Target, a cupin type-2 domain-containing protein: MNKSPINKSDIHPINPLKGVYRKTLIYNDSVMLCHFTLEKNANIPMHSHKENQIGYVIKGQIKFLTDDNEFIVKEGDSYIFNSNEKHGALILENAEIIDIFNPSRQDYI

Starting design, a 63-residue minibinder: RSEEEEEKREELREQIKYVIDNRRKEGNYDEDKLKRLEELYEKVNYIDLEDAEEEFAEIVPPM

Co-folded model of the target and the binder:
């Protein structure tokens, strides 16, 4: 775990996919806060993980897909994906989001 | 196989190639994961699409 405060400008981004840039900001064993910069037209394949995930849209527009549904989020919207819930995304407009995971994602450390 | 499925396969294939090329440029990468990506790239048109997506997400955890 790391210590407060953390500024995103001090974190080097990880580029796991085309158009997807992640910054793992601050965390302990139970919760993790990440910032994502997402380029328009980035396509995030369907996936799942054991960690619960909630998010908040700082700016931009994203179409999220689940097995049963799809929905669009924009600035000010929040969303949740429960443990092991499959989800994917198509970035409709250049976006910035924060995602919070419970428990912390070890693969992001 | 439908035209929609073919588009999804091509999009996934392009993502896999991007990650392979990006990891090669960096020069410091997990060789086992890179080999798995290369194998997936070659077989993505011949295996079940959902299986290919699951394997890709295991190798490259997207979000």
């Amino acid at each position: 775990m790391n210590k407060s405060p953390i500024n995103k400008s001090d974190i080097h981004p990880i580029n796991p996919l085309k158009g997807v840039y992640r910054k793992t900001l601050i965390y302990n064993d139970s919760v993790m806060l990440c910032h994502f910069t997402l380029e328009k037209n980035a396509n995030i394949p369907m996936h799942s993980h054991k960690e619960n995930q909630i998010g908040y849209v700082i700016k931009g527009q994203i179409k999220f897909l689940t097995d049963d549904n799809e929905f669009i989020v924009k600035e000010g919207d929040s969303y949740i994906f429960n443990s092991n819930e499959k989800h994917g995304a198509l970035i409709l407009e250049n976006a910035e989001i924060i995602d919070i995971f419970n428990p912390s994602r070890q693969d992001y450390i | 196989r439908s035209e929609e499925e073919e588009e999804k396969r091509e999009e996934l294939r392009e993502q896999i190639k991007y990650v392979i090329d990006n990891r090669r440029k960096e020069g410091n990468y997990d060789e086992d994961k890179l080999k798995r990506l290369e194998e997936l790239y070659e077989k993505v048109n011949y295996i079940d699409l959902e299986d290919a997506e699951e394997e890709f997400a295991e190798i490259v955890p997207p979000m």

The site on the target combined loops, chiefly P13 to K18 and P45 to H49, with strands bearing the hydrophobic F36, L38, I44, F64 and I97. Its polar residues included Q53, K86, H87, R105, D107 and Y108. All structures and binding effects here were inferred by computation, not observed in experiments. The starting design could not be placed on the target with confidence.

Step 1 was Y18->E + M63->L. Assuming the binder acquired both, the complex was predicted to be less stable. Helix 1 traded an aromatic ring for a negative charge, and the terminal methionine became a branched leucine. Neither design had a reliable bound structure, so contacts could not explain the loss. The start remained the working design.

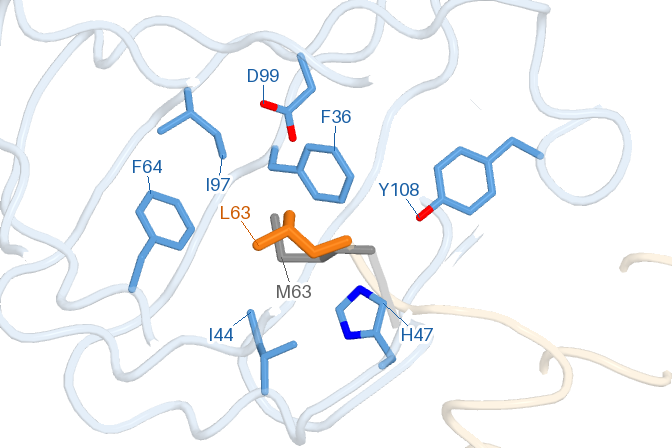
Binder M63->L with target F36, I44, F64 and I97, showing the old side chain in gray, the new one in orange and target residues in blue. In every panel, a dashed line is a polar contact in that particular model; the discussion ignores those that don't recur across predictions.

Step 2 changed the binder's tail with P61->K + P62->V + M63->G, which, per the model, probably left recognition of the target unchanged. A pose did emerge, with V62 against target L17, I44 and H47, and the G63 backbone hydrogen-bonded to target H47, H49, Q53, H87 and Y108. These contacts brought no overall gain, and the mutations were dropped.

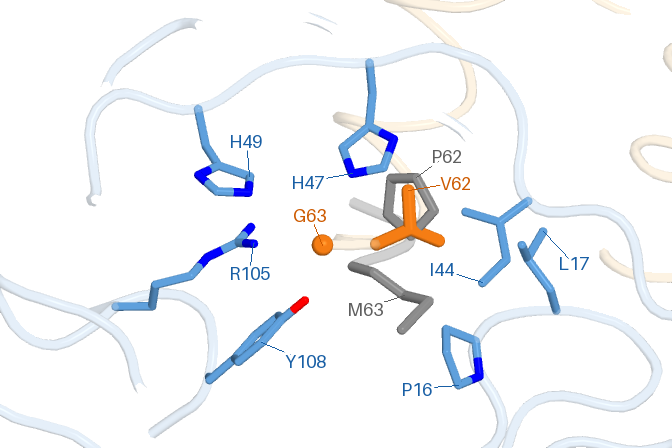
Binder M63->G + P62->V with target L17, I44, H47 and H49.

Step 3, E53->Q, was not expected to alter affinity in silico. It removed a charge from helix 3, but placement stayed uncertain, leaving no contacts to interpret. The binder kept E53.

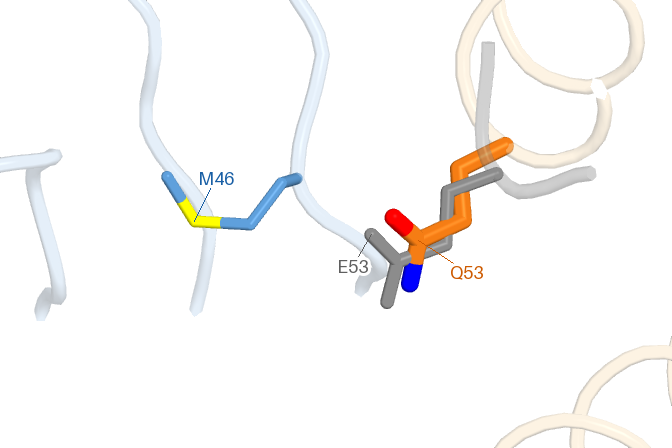
Binder E53->Q beside target M46.

Step 4, E54->D on the binder: predicted binding up versus the working design. The complex now had a defined pose, in which D54 on helix 3 formed a salt bridge with target K86. Aspartate carries the same charge on a shorter, less flexible side chain, which may have positioned it better. D54 was carried forward.

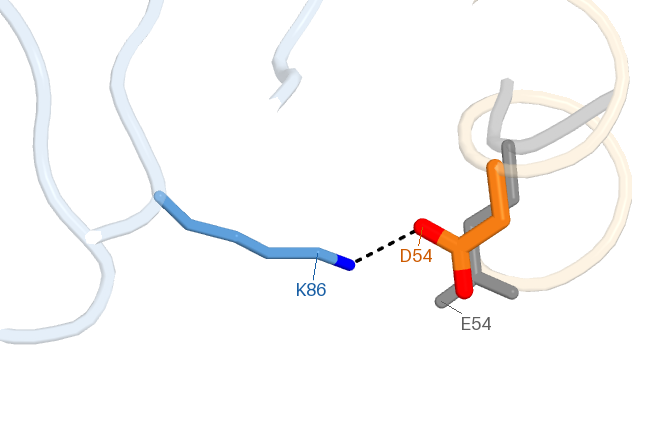
Binder E54->D beside target K86.

In step 5, the P61->K + P62->V variant looked, as modelled, neither better nor worse than the working design. Binder position 61 exchanged contact with target D107 for hydrogen bonds to target S48 and R105, while V62 bonded through its backbone to target H47. Helix 1 lost contacts with target N43 and P45, possibly offsetting those gains. Neither mutation was kept.

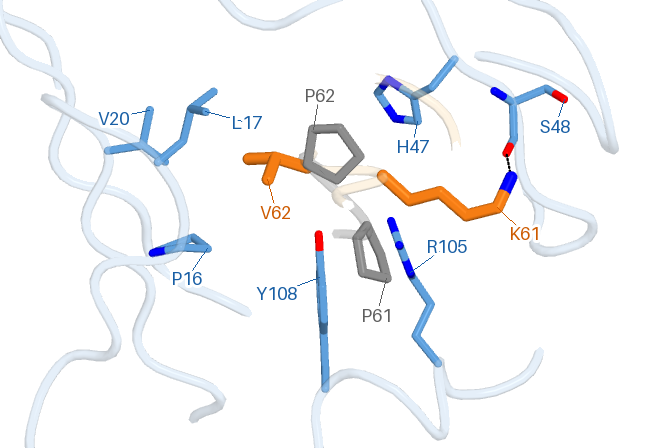
Binder P61->K + P62->V with target L17, H47, S48 and R105.

Step 6 was V19->A + A57->G, with which the complex was predicted to be about as stable as before. On helix 1, V19 had grazed target P16 and L17, and on helix 3, A57 had rested against target H47. Their smaller replacements made no lasting contact, suggesting that little depended on those interactions here. The working design stood.

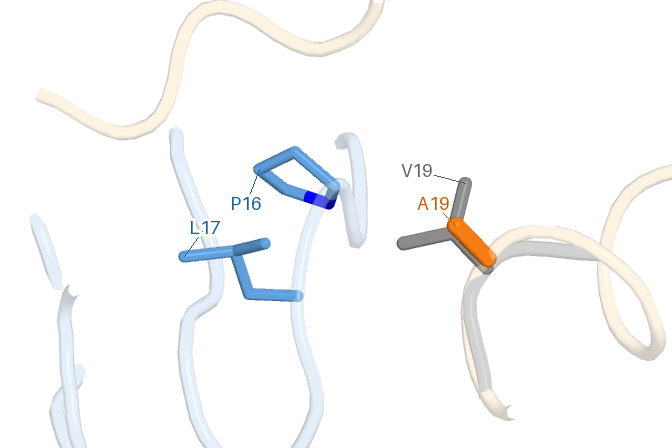
Binder V19->A near target P16 and L17.

Step 7, E53->L + P61->K, probably left recognition intact, per the model. Binder E53 had leaned on target M46, whereas L53 only brushed target P45. K61 replaced the proline's contact with target D107 by a backbone hydrogen bond to target Y108, and helix 1 shed some packing. The pair was set aside.

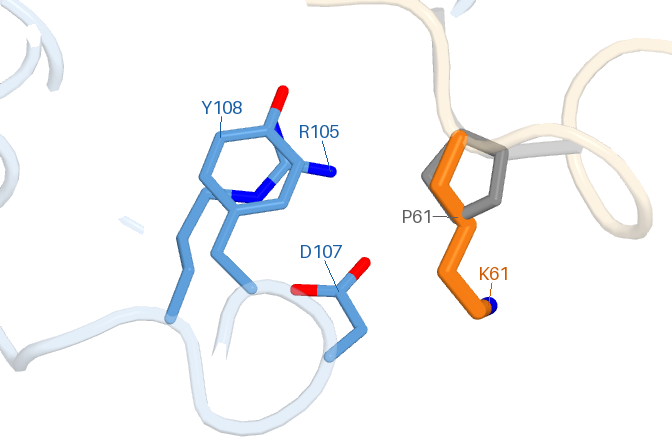
Binder P61->K with target R105, D107 and Y108.

Step 8, R9->Y + A57->G + P61->K, was expected in silico to raise affinity greatly. K61 hydrogen-bonded to the backbone of target S48 and, through its own backbone, to target R105. G57 skimmed target P45, M46 and H47, V19 settled against target L17, and P62 gained a backbone bond to target Y108. Binder position 9 had no steady contact before or after. G57 and K61 had each appeared in neutral variants, so they may have worked together, or Y9 may have acted indirectly. The contacts did not decide this. All three were carried forward.

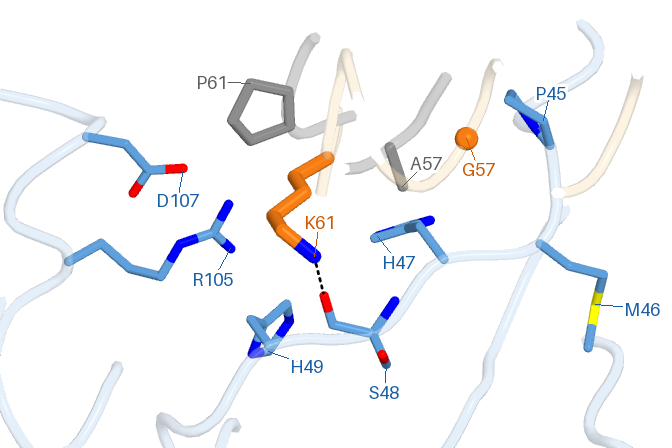
Binder A57->G + P61->K with target P45, M46, H47, S48 and R105.

Step 9, V19->A + P62->V on the binder: computed binding up versus the working design. A19 eased off target L17, while V62 nestled against target P16 and L17, its backbone bonding to target H47 where the proline's had reached target Y108. Binder R23 and E26 gained hydrogen bonds to the target backbone at P16 and N15. M63 lost several backbone bonds but reached target F64. The small alanine may have let helix 1 approach the loop as the tail resettled, though neither mutation was isolated. Both joined the working design.

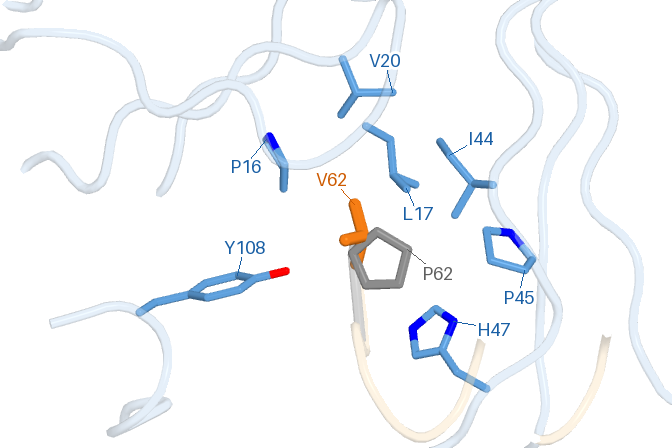
Binder P62->V with target P16, L17, H47 and Y108.

In step 10, the N22->A variant looked like an equally good binder in the model. N22 had hydrogen-bonded to both the side chain and backbone of target N15, which alanine hardly reached, and E26 lost its bond there too. Such bonds may gain little over bonding to water. N22 stayed.

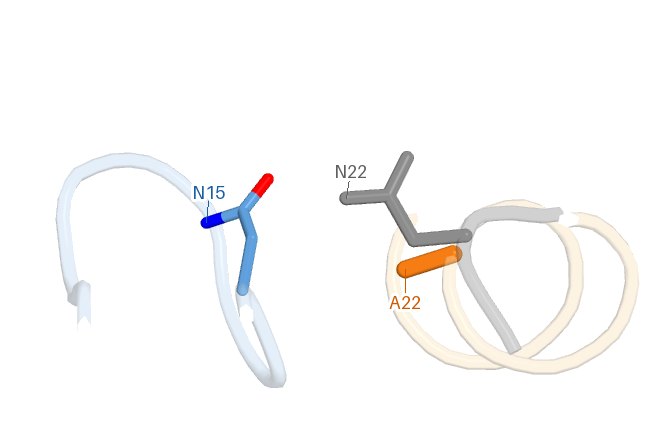
Binder N22->A beside target N15.

Step 11 was E26->Q + K35->R. With both in place, the complex was predicted to be as stable as before. E26 had lain against target I14 and bonded to target N15, while Q26 met that loop only lightly. Binder position 35, on helix 2, made no persistent contact either way. Both mutations were dropped.

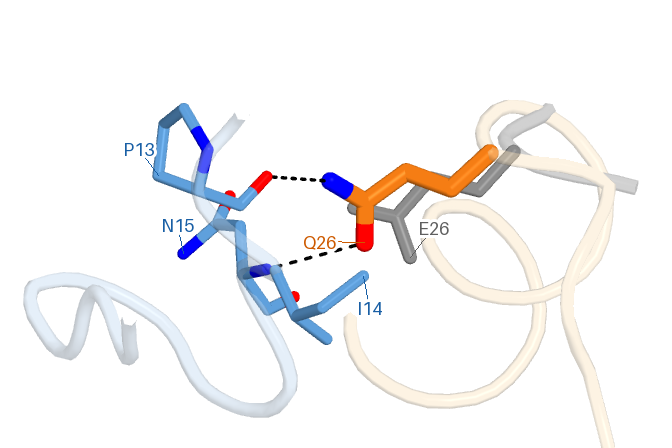
Binder E26->Q with target P13, I14 and N15.

Step 12, A19->V + K61->P, probably impaired recognition severely, per the model. V19 pressed on target L17 again, and R23 and E26 lost their bonds to the target backbone. P61 kept the backbone bond to target R105 but had no side-chain donor for target S48. Loosening at both target loops could explain the drop, though the two reversions could not be separated. A19 and K61 stayed.

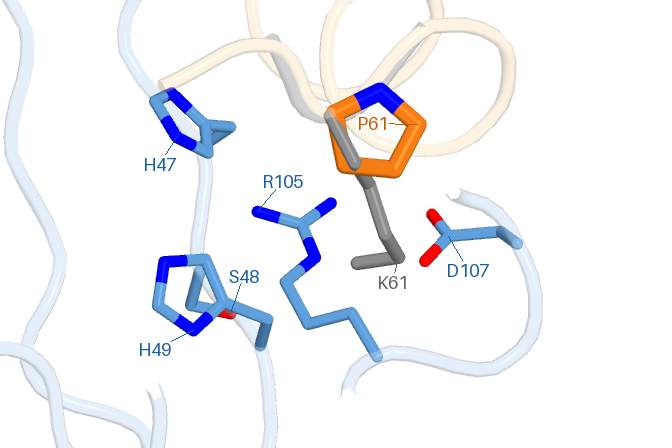
Binder K61->P with target H47, S48 and R105.

Step 13, A19->L + G57->S + K61->W, was expected in silico to lower affinity sharply. No reliable pose remained. A19 and G57 had sat at the edge of contact with the target loops, so larger residues may have crowded them, and tryptophan may have failed to replace lysine's bond to target S48. The variant was discarded.

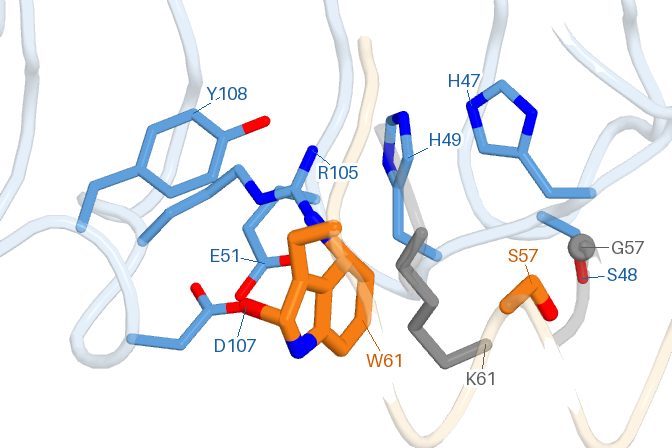
Binder G57->S + K61->W with target H47, S48, H49 and R105.

Step 14, Y18->M + A19->M + M63->W on the binder: predicted binding far down versus the working design. Y18 had bonded to target N15 and covered target L17 and K18, while M63 had sat among the target's hydrophobic strand residues. The variant could not be placed confidently. Losing the tyrosine, enlarging position 19 or forcing a rigid ring into methionine's pocket could each have contributed. None was kept.

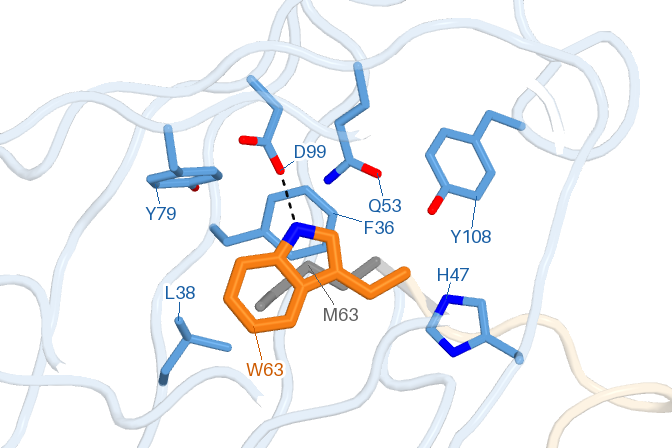
Binder M63->W with target F36, L38, Q53 and Y108.

In step 15, the E26->Q variant looked neither stronger nor weaker than the working design in predicted binding. Q26 kept the contact with target I14 and hydrogen-bonded to the target backbone at P13 and N15. As in step 11, the charge seemed dispensable. E26 was retained.

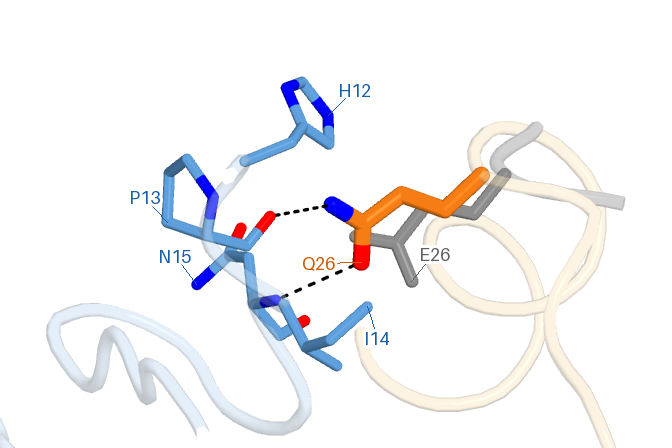
Binder E26->Q with target H12, P13, I14 and N15.

Step 16 was D54->I + G57->F + K61->N. Assuming the binder acquired these, the complex was predicted to be far less stable, and its pose became uncertain. Isoleucine removed the charge near target K86, although D54 by then only grazed it. Phenylalanine may have crowded target P45 to H47, and asparagine may have been too short to reach target S48. The working design was unchanged.

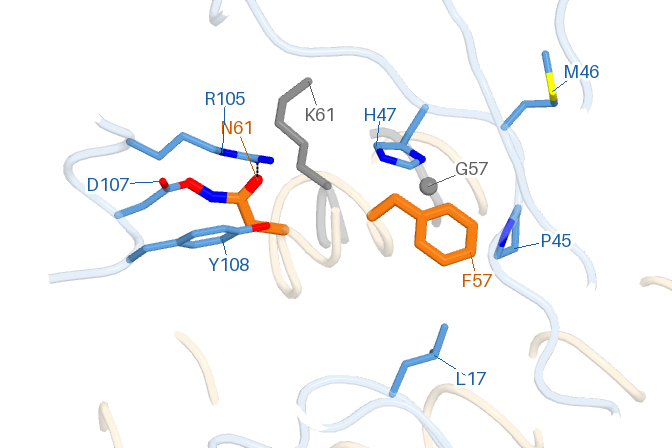
Binder G57->F + K61->N with target P45, M46, H47 and R105.

The best design came from step 9. It carried R9->Y + V19->A + E54->D + A57->G + P61->K + P62->V and was predicted to bind far better than the start, through a confidently modelled interface.

Final design: RSEEEEEKYEELREQIKYAIDNRRKEGNYDEDKLKRLEELYEKVNYIDLEDAEDEFGEIVKVM

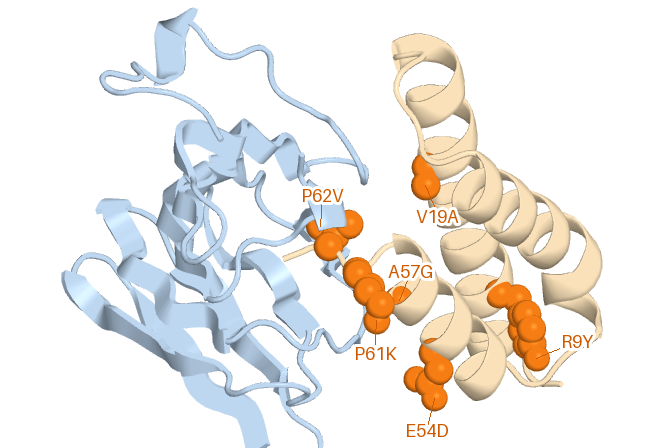
The final complex, with the target in pale blue, the binder in pale orange and side chains that differ from the start as orange spheres.

The predictions favored a binder anchored by its tail. That meant a long hydrogen-bond donor, K61, for target S48, a compact hydrophobe, V62, for target P16 and L17, and a flexible one, M63, among target F36, L38, I44, F64 and I97. The tail's backbone supplied bonds to target H47, Q53, H87, R105 and Y108. Tail changes alone brought no predicted gain, and the favored tail came with small residues at binder positions 19 and 57. The short acid D54 was the only mutation predicted to help on its own, and the role of Y9 remained unexplained.

On helix 1, aromatic Y18 and polar R23 held the target's N15 to K18 loop, while N22 tolerated alanine and E26 glutamine. Binder F56 covered target L17 and P45, and binder Q15, K33 and E58 paired with target N43, D107 and S48 respectively, though these four were never varied. The predictions disfavored added bulk at binder positions 19 and 57, replacing K61, and changing Y18 together with M63, with each warning resting on combined mutations.